# Computed VH and VL replacements against a glycosyltransferase from Eubacteriales

The target is a glycosyltransferase from Eubacteriales, and the sequence shown may be one domain of it.

Target sequence: MTNKEKNFASAVVYIHNAENRVEIFLTTIMEVMEENFEHSEIICVNDSSDDNSLNLIKKVSVLASTTSISVINMSYFHGLELSMNAGVDMSIGDFVFEFDNTYVSASKDGV

Starting antibody Fv, with VH and VL each numbered sequentially along its own chain: VH: QVQLQQSGAELMNPGASVKISCKSTGYTSTKYKVEWVKQRPGHGLEWMGEIWPLIDVVNHNEKFKGKAIFTADASSNTAYMELSSLTSEDSAVYYCARTDFPRPWYLKYWGQGTLVTVSA VL: DVLMTQTPLSLPVSLGDQASISCRSSQTLEGIFGEYFIEWYLQKPGQSPKLLIYKLSNRASGVPDRVSGSGSGTDFTLKISRVEAEDLGVYYCFQANLKPSTFGGGTKLEIK

Folding the sequences together gives this model.
Amino acid sequence: MTNKEKNFASAVVYIHNAENRVEIFLTTIMEVMEENFEHSEIICVNDSSDDNSLNLIKKVSVLASTTSISVINMSYFHGLELSMNAGVDMSIGDFVFEFDNTYVSASKDGV
Amino acid sequence: QVQLQQSGAELMNPGASVKISCKSTGYTSTKYKVEWVKQRPGHGLEWMGEIWPLIDVVNHNEKFKGKAIFTADASSNTAYMELSSLTSEDSAVYYCARTDFPRPWYLKYWGQGTLVTVSA
Amino acid sequence: DVLMTQTPLSLPVSLGDQASISCRSSQTLEGIFGEYFIEWYLQKPGQSPKLLIYKLSNRASGVPDRVSGSGSGTDFTLKISRVEAEDLGVYYCFQANLKPSTFGGGTKLEIK
Repeated sequence: MTNKEKNFASAVVYIHNAENRVEIFLTTIMEVMEENFEHSEIICVNDSSDDNSLNLIKKVSVLASTTSISVINMSYFHGLELSMNAGVDMSIGDFVFEFDNTYVSASKDGV
Repeated sequence: QVQLQQSGAELMNPGASVKISCKSTGYTSTKYKVEWVKQRPGHGLEWMGEIWPLIDVVNHNEKFKGKAIFTADASSNTAYMELSSLTSEDSAVYYCARTDFPRPWYLKYWGQGTLVTVSA
Repeated sequence: DVLMTQTPLSLPVSLGDQASISCRSSQTLEGIFGEYFIEWYLQKPGQSPKLLIYKLSNRASGVPDRVSGSGSGTDFTLKISRVEAEDLGVYYCFQANLKPSTFGGGTKLEIK
């Protein structure tokens, strides 16, 4: 028996034009999910990024071992709230955690 | 225990290219990145960029795009940095550093450094 | 790019003094779990940099208790409670929160 939580956990992650952050963001989430949960998924909601974000999501997902990674591609920019709702609707976890990588830069959003 | 061994010092002519190796021993993991750091004599440390061999991700400090190329050979646990069109500005000690994934403590192992001297 | 500004550039001390080195980032650094990927290194002449502190405040193996890291937001500090000869050298801060990763300019800790 491990000390890990046995209930299924979902991480829903909002991504829009985050090529400079997504590698660190996703690898950090993967480490926490795989360290703390026996069963987990990460659902990346790509809100119509036009930078290298989507390519990086795909490449970084190869690092996962026990968590599953899925991508939802929004056809138009929908913003955080609607995108996160789509991700949560697709999640299957007993616990659902929501992550907003734009939060890291939110204090400077006027630039 | 991971140890990094870099290739030896190089004396180079201007305009030439040089390839520095960084060999890891002590682990067989394929989930790692190698970072490269430049230090000119009497100067501080400068992050040049990194490579994740398994996932084919390379990140550059923009200053070194076009100057440095990062590659790796997973079968030998060796990362490489190639510097092109050498000038006196490229005379420096170059370090490699390795971090394995997952990385809860960010255990980073450093090579001994490789001195590159570009003649006048 | 994140600029890491270290102060002071040179810090002359007597053995036994407390030393404090500041590193300031050009933007707020904070991970999604409240973590800071801030590292501190000591480089002695002719040697590779040596990791002292990782993830803001965690001491690397073999680093004595008199060395500590702290901070939040844009302000990060390395403290040495009582300086010994083995502490002399150049200290660098480093951020790995945003790509490209960046070093501070360095602080030379030296004897008065």

The structures and outcomes below are all model predictions rather than measurements, so experiments could give a different picture of binding.

## 1. VH aspartate 56 to threonine, with VL asparagine 97 to glutamate

This candidate, tested against the starting design, is expected to bind about as well as it does, so the starting design remains the best design so far. In CDR-H2, VH Asp56 holds target Lys59 in two ways: a hydrogen bond from its backbone and a salt bridge from its side chain. Thr56 keeps the backbone bond but has no charge to offer the lysine. In CDR-L3, VL Asn97 sits at the edge of the interface, lightly touching target Ile24; Glu97 makes similarly slight contact with Asn20, Arg21 and Ile24. Elsewhere, VH Trp52 gains contact with target Thr27, while VL Lys99 loses its contact with Ile24. The lost salt bridge may be offset by these other changes, but the pair cannot show what either replacement does alone.

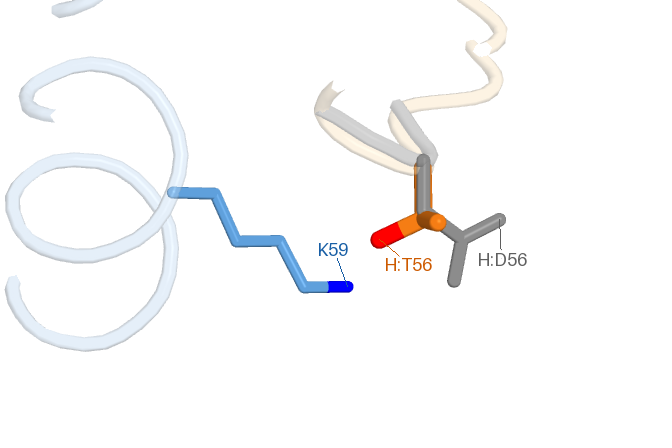
The VH aspartate 56 to threonine replacement beside target Lys59, with the old side chain in gray, the new one in orange and the target residue in blue. These views use one predicted model apiece and draw its polar contacts as dashes; only those that persist from model to model count as bonds in the text.

## 2. VL asparagine 97 to threonine

Made alone on the starting design, this replacement is predicted to strengthen binding, and the candidate becomes the best design so far. VL Asn97 touches only target Ile24, and only lightly. Thr97 remains a peripheral residue in CDR-L3, brushing Asn20, Arg21 and Ile24. The one other change is a loss: VL Lys99 no longer rests against Ile24. Threonine is small and combines a hydroxyl with a methyl group, which may suit an edge where polar and nonpolar target residues meet. The contacts are slight, however, and do not fully explain the gain.

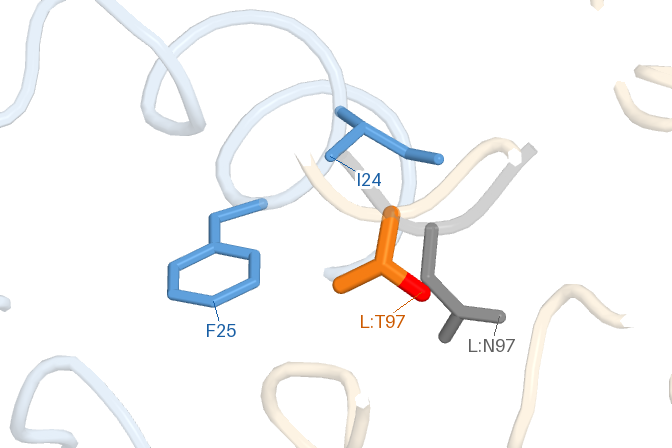
The VL asparagine 97 to threonine replacement, with target Ile24 and Phe25.

## 3. VL isoleucine 32 to proline

The replacement is expected to help, and proline 32 is carried forward in the new best design so far. In CDR-L1, VL Ile32 lies against target Phe25, Ile29, Phe99 and Asn101, a mostly hydrophobic patch. Pro32 still covers Phe25, Ile29 and Phe99, adds contact with Thr28, and makes a hydrogen bond from its own backbone to Asn101. Nearby, VL Phe37 also reaches Thr28. Proline is nonpolar, so it suits the patch, and its rigid ring may help hold the loop in a shape that allows the new backbone bond.

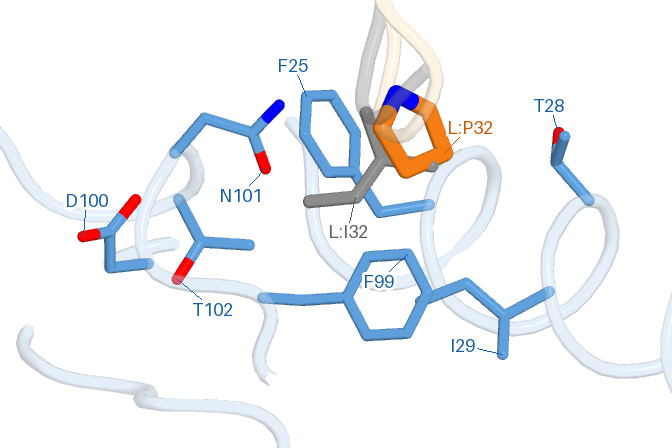
The VL isoleucine 32 to proline replacement, with target Phe25, Thr28, Ile29, Phe99, Asp100, Asn101 and Thr102.

## 4. VL phenylalanine 33 to glutamine

Glutamine at this position is predicted to weaken binding, and the best design so far keeps its phenylalanine. VL Phe33, next to Pro32 in CDR-L1, presses its aromatic ring against target Thr28, Ile29, Val32 and Phe99. Gln33 loses Ile29 altogether and keeps only light contact with the other three. The likely reason is polarity: glutamine's amide is a poor substitute for an aromatic ring among isoleucine, valine and phenylalanine, and no new hydrogen bond appears in return.

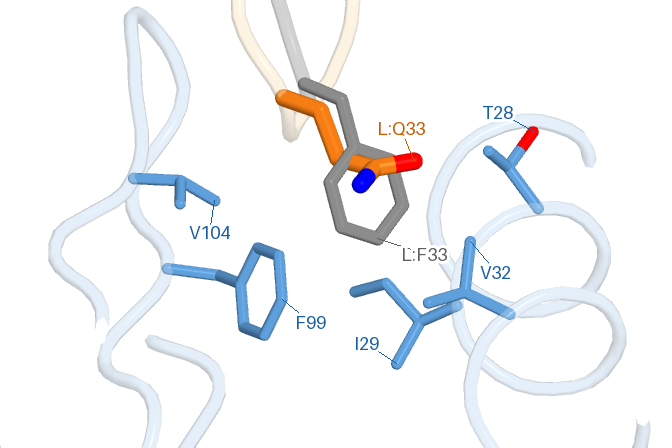
The VL phenylalanine 33 to glutamine replacement, with target Thr28, Ile29, Val32, Phe99 and Val104.

## 5. VH valine 57 to leucine, with VL lysine 99 to glutamine

Together these replacements are expected to give a stronger binder, and both are carried into the new best design so far. VH Val57, in CDR-H2, rests on target Leu56 and Lys59, and the larger Leu57 covers the same two residues. In CDR-L3, VL Lys99 pairs backbone to backbone with target Asn20 and lies against it; Gln99 does the same without the positive charge. VH Ile55 gives up its contact with Val60, but VH Lys33 now forms a salt bridge with target Glu23. That pairing of opposite charges may account for part of the gain, though the candidate does not reveal which replacement matters more.

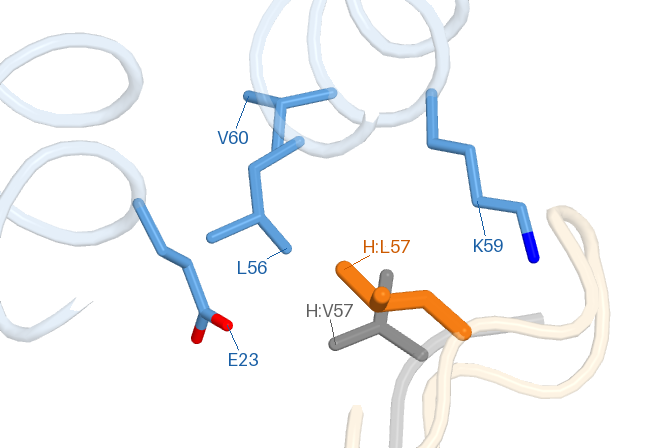
The VH valine 57 to leucine replacement, with target Glu23, Leu56, Lys59 and Val60.

## 6. VH tyrosine 106 to proline, with VL phenylalanine 37 to arginine

This candidate is expected to be a weaker binder, so neither replacement is kept. VH Tyr106, in CDR-H3, lightly touches target Thr28 and Glu31, and Pro106 has no lasting contact with the target. In CDR-L1, VL Phe37 lies against Ile24 and Thr28; Arg37 still covers Ile24 but meets Thr28 through a hydrogen bond. VL Gln99 gains a hydrogen bond to Glu23, while VH Phe101 and Pro102 both lose contact with Glu31. The weakened CDR-H3 contacts around Glu31 may outweigh the new hydrogen bonds, but the two replacements cannot be judged separately.

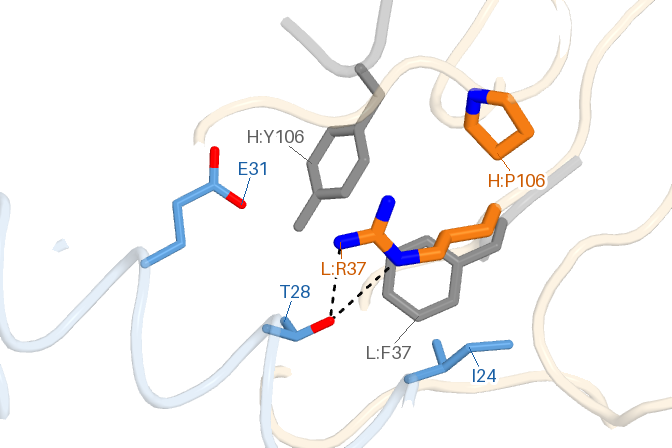
The VL phenylalanine 37 to arginine and VH tyrosine 106 to proline replacements, with target Ile24, Thr28 and Glu31.

## 7. VH leucine 57 to tyrosine

Tyrosine is predicted to weaken binding here, and leucine 57 stays in the best design so far. VH Leu57 rests on target Leu56 and Lys59, whereas Tyr57 keeps only Leu56. The hydrogen bond from VH Asn59 to Glu23 also disappears, although VL Gln99 gains one to the same glutamate. Tyrosine is bulkier than leucine and carries a polar hydroxyl, so it may settle less well over this small patch.

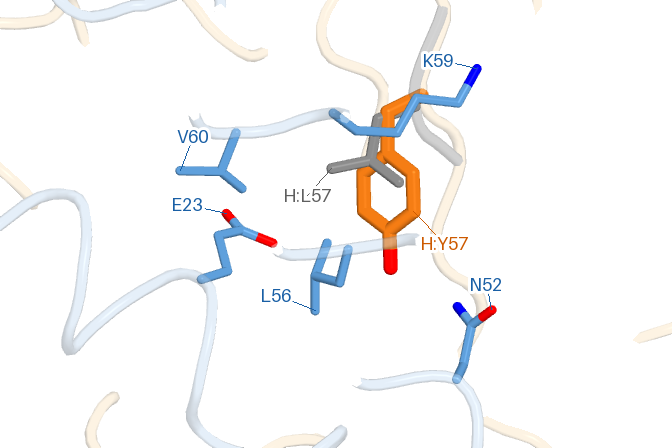
The VH leucine 57 to tyrosine replacement, with target Glu23, Asn52, Leu56, Lys59 and Val60.

## 8. VL glycine 31 to lysine

This replacement is expected to hurt badly, and glycine 31 remains in place. VL Gly31, in CDR-L1, has no side chain and meets the target through a backbone hydrogen bond to Asn101. With Lys31, the model gives no reliable placement of the antibody on the target, so there are no new contacts to interpret. A plausible cause is size: a long, charged side chain needs room at a point where glycine needs none.

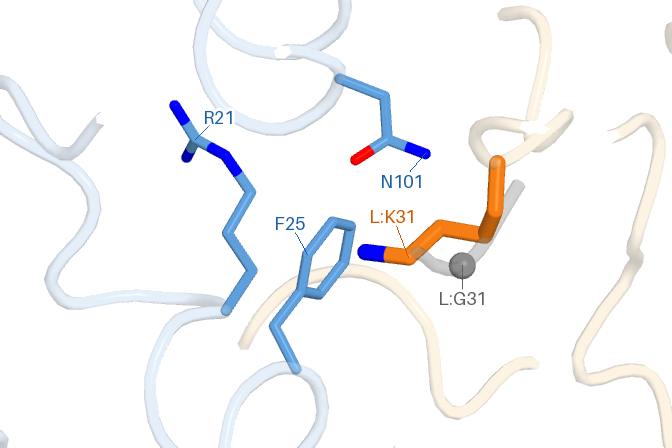
The VL glycine 31 to lysine replacement, laid onto the earlier design's pose, with target Arg21, Phe25 and Asn101.

## 9. VL threonine 97 to valine

Valine 97 is predicted to weaken binding, and threonine is retained. The two side chains are similar in size, and both lightly touch the same target residues: Asn20, Arg21, Ile24 and Phe25. What valine lacks is the hydroxyl, which may matter beside polar residues such as Asn20 and Arg21. The recorded losses lie in VH instead, where Phe101 no longer rests on Glu31 and the backbone hydrogen bond from Arg103 to Glu31 is gone. The contacts do not show how a change in VL would cause them.

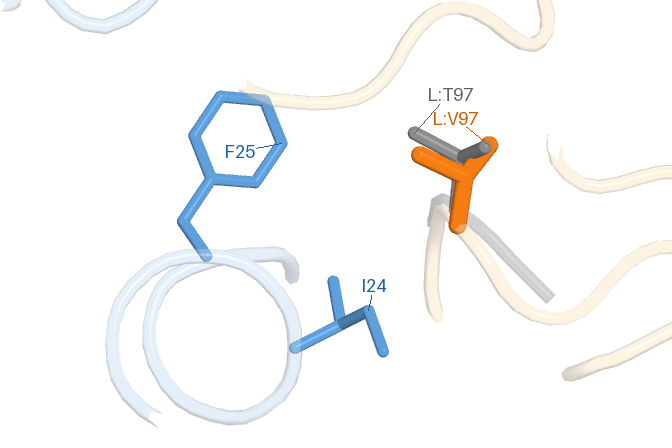
The VL threonine 97 to valine replacement, with target Ile24 and Phe25.

## 10. VH tryptophan 52 to asparagine, with VL proline 32 to asparagine

The double replacement is expected to give a much weaker binder, and the best design so far is unchanged. VH Trp52, in CDR-H2, makes a hydrogen bond to target Glu23 and spreads over Glu23 and Leu63. VL Pro32 covers Phe25, Thr28, Ile29 and Phe99, with its backbone bonded to Asn101. No trustworthy complex is predicted for the candidate, so neither asparagine has contacts to compare. Asparagine is smaller than tryptophan and more polar than either original residue, which would favor a loss of hydrophobic cover at both sites. How the damage divides between them is unknown.

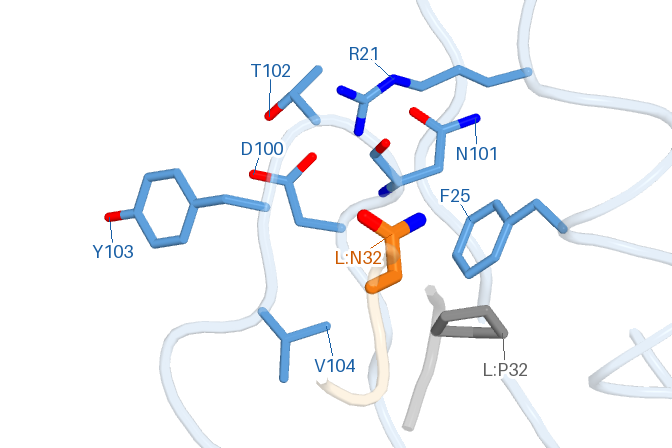
The VL proline 32 to asparagine replacement, with target Arg21, Phe25, Asp100, Asn101, Thr102, Tyr103 and Val104.

## 11. VH isoleucine 55 to alanine

Alanine 55 is predicted to leave binding essentially unchanged, and the best design so far keeps isoleucine. VH Ile55, in CDR-H2, lies against target Lys59, Val62 and Leu63. The much smaller Ala55 reaches only Leu63. Meanwhile, the neighboring VH Leu57 gains contact with Val60, which may make up for some of the lost surface.

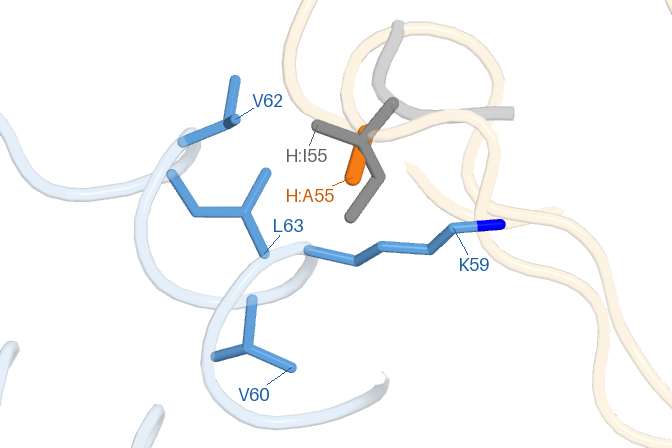
The VH isoleucine 55 to alanine replacement, with target Lys59, Val60, Val62 and Leu63.

## 12. VL proline 32 to methionine

Methionine 32 is expected to weaken binding strongly, so proline stays. Met32 still covers target Phe25, Ile29 and Phe99, but it loses Thr28 and the backbone hydrogen bond to Asn101. The neighboring VL Gly31 loses its own backbone bond to Asn101 as well. Methionine is nonpolar but flexible, and may not hold the loop as proline does.

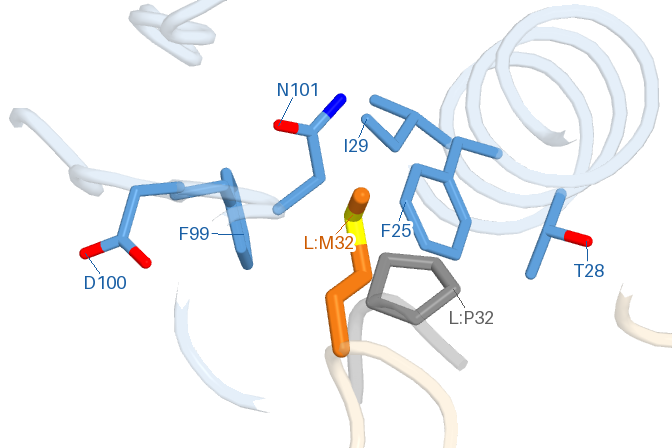
The VL proline 32 to methionine replacement, with target Phe25, Thr28, Ile29, Phe99, Asp100 and Asn101.

## 13. VL proline 32 to leucine

With leucine, the candidate is predicted to be a weaker binder, though the drop is smaller than with methionine; proline 32 is kept. Leu32 covers the same three residues, Phe25, Ile29 and Phe99, and likewise loses Thr28 and the backbone bond to Asn101. Here no loss of the VL Gly31 bond is seen, which may explain the milder effect.

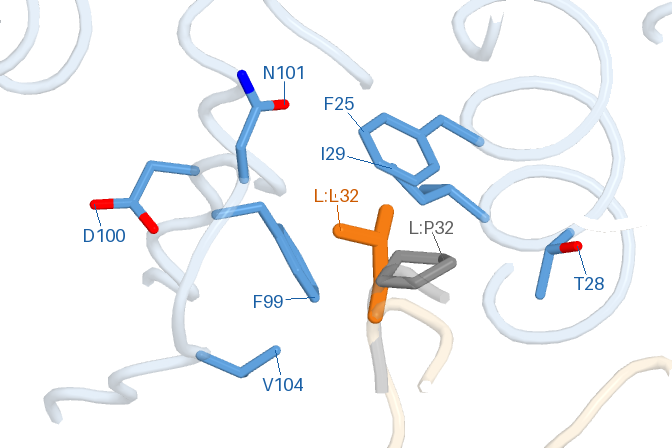
The VL proline 32 to leucine replacement, with target Phe25, Thr28, Ile29, Phe99, Asp100, Asn101 and Val104.

## 14. VL proline 32 to phenylalanine, with VL phenylalanine 37 to arginine

This pair is expected to hurt binding severely, and neither replacement is adopted. Phe32 touches target Phe25, Phe99 and Asn101, but loses Thr28, Ile29 and the backbone bond. Arg37 forms a hydrogen bond to Thr28 and gives up Phe37's cover of Ile24 and Thr28. VH Lys31 gains a hydrogen bond from its side chain to the backbone of Ala64. Against that, the VH Lys33 salt bridge with Glu23, the Asp56 backbone bond to Lys59 and the Pro102 contact with Glu31 are all lost. Losses this widespread suggest a poorer fit overall, with no way to apportion the blame.

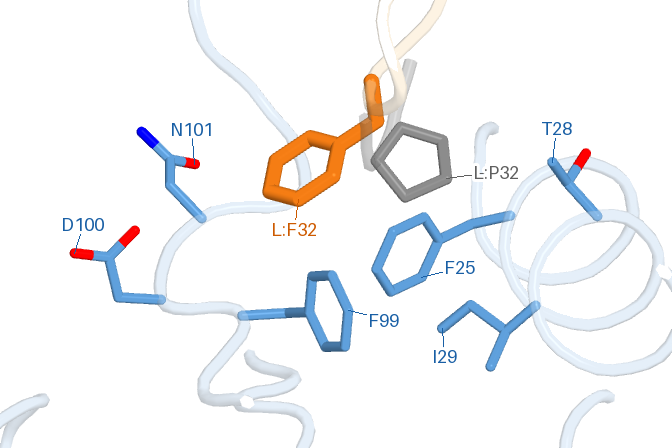
The VL proline 32 to phenylalanine replacement, with target Phe25, Thr28, Ile29, Phe99, Asp100 and Asn101.

## 15. VH leucine 57 to valine, with VL proline 32 to leucine

The combination is predicted to weaken binding greatly, and the best design so far stands. Val57 keeps contact with target Leu56 and Lys59. Leu32 again covers Phe25, Ile29 and Phe99 without Thr28 or the backbone bond to Asn101. VH Trp52 gains Thr27 and VH Ile55 gains Val60, but VL Gly31 loses its bond to Asn101 and VL Phe37 its contact with Thr28. Leucine 32 alone cost less, so the smaller valine may add to the harm, though its direct contacts do not show how.

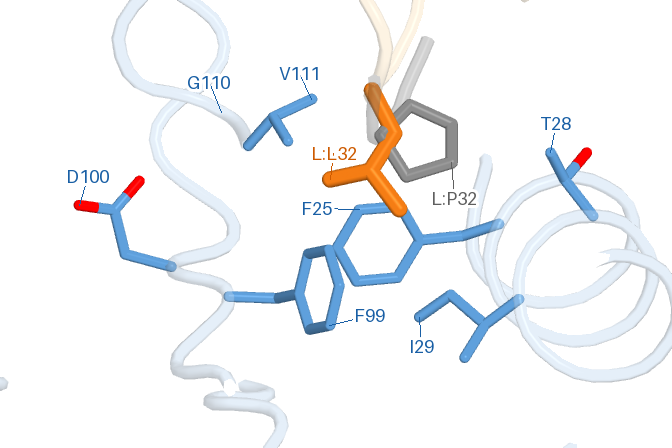
The VL proline 32 to leucine replacement, with target Phe25, Thr28, Ile29, Phe99, Asp100, Gly110 and Val111.

## The overall best design

The overall best is the candidate from section 5, which is predicted to bind far better than the starting design. It carries VL threonine 97, VL proline 32, VH leucine 57 and VL glutamine 99.

Final antibody Fv, VH and VL: VH: QVQLQQSGAELMNPGASVKISCKSTGYTSTKYKVEWVKQRPGHGLEWMGEIWPLIDLVNHNEKFKGKAIFTADASSNTAYMELSSLTSEDSAVYYCARTDFPRPWYLKYWGQGTLVTVSA VL: DVLMTQTPLSLPVSLGDQASISCRSSQTLEGPFGEYFIEWYLQKPGQSPKLLIYKLSNRASGVPDRVSGSGSGTDFTLKISRVEAEDLGVYYCFQATLQPSTFGGGTKLEIK

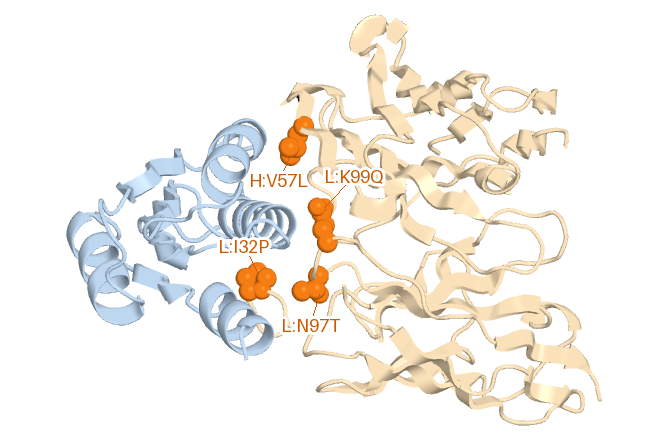
The whole final complex, with the target in pale blue, the binder in pale orange and the side chains that differ from the start as orange spheres.

## What this target wants from a binder

The predictions favor a nonpolar CDR-L1 surface against target Phe25, Thr28, Ile29, Val32 and Phe99. VL position 33 needs an aromatic ring rather than a polar amide. At VL position 32, proline is preferred to every alternative tried; being hydrophobic is not enough, and keeping the backbone bond to Asn101 appears important. VL position 31 favors glycine over lysine. Replacing VL Phe37 with arginine appears only in losing pairs, so caution there is reasonable but unproven.

In VH, a medium-sized nonpolar residue suits position 57, with leucine favored over tyrosine and probably over valine. Position 55 tolerates alanine. Target Glu23 offers a negative charge for VH Lys33 and a hydrogen-bonding partner for VH Trp52 and Asn59; VH Glu50, a like charge close by, is an untested liability. VH Phe101, Pro102 and Arg103 gather around Glu31, and contacts there are often lost in weaker candidates. At the edge, VL position 97 favors threonine over asparagine or valine, while glutamine at VL position 99 is supported only alongside leucine 57.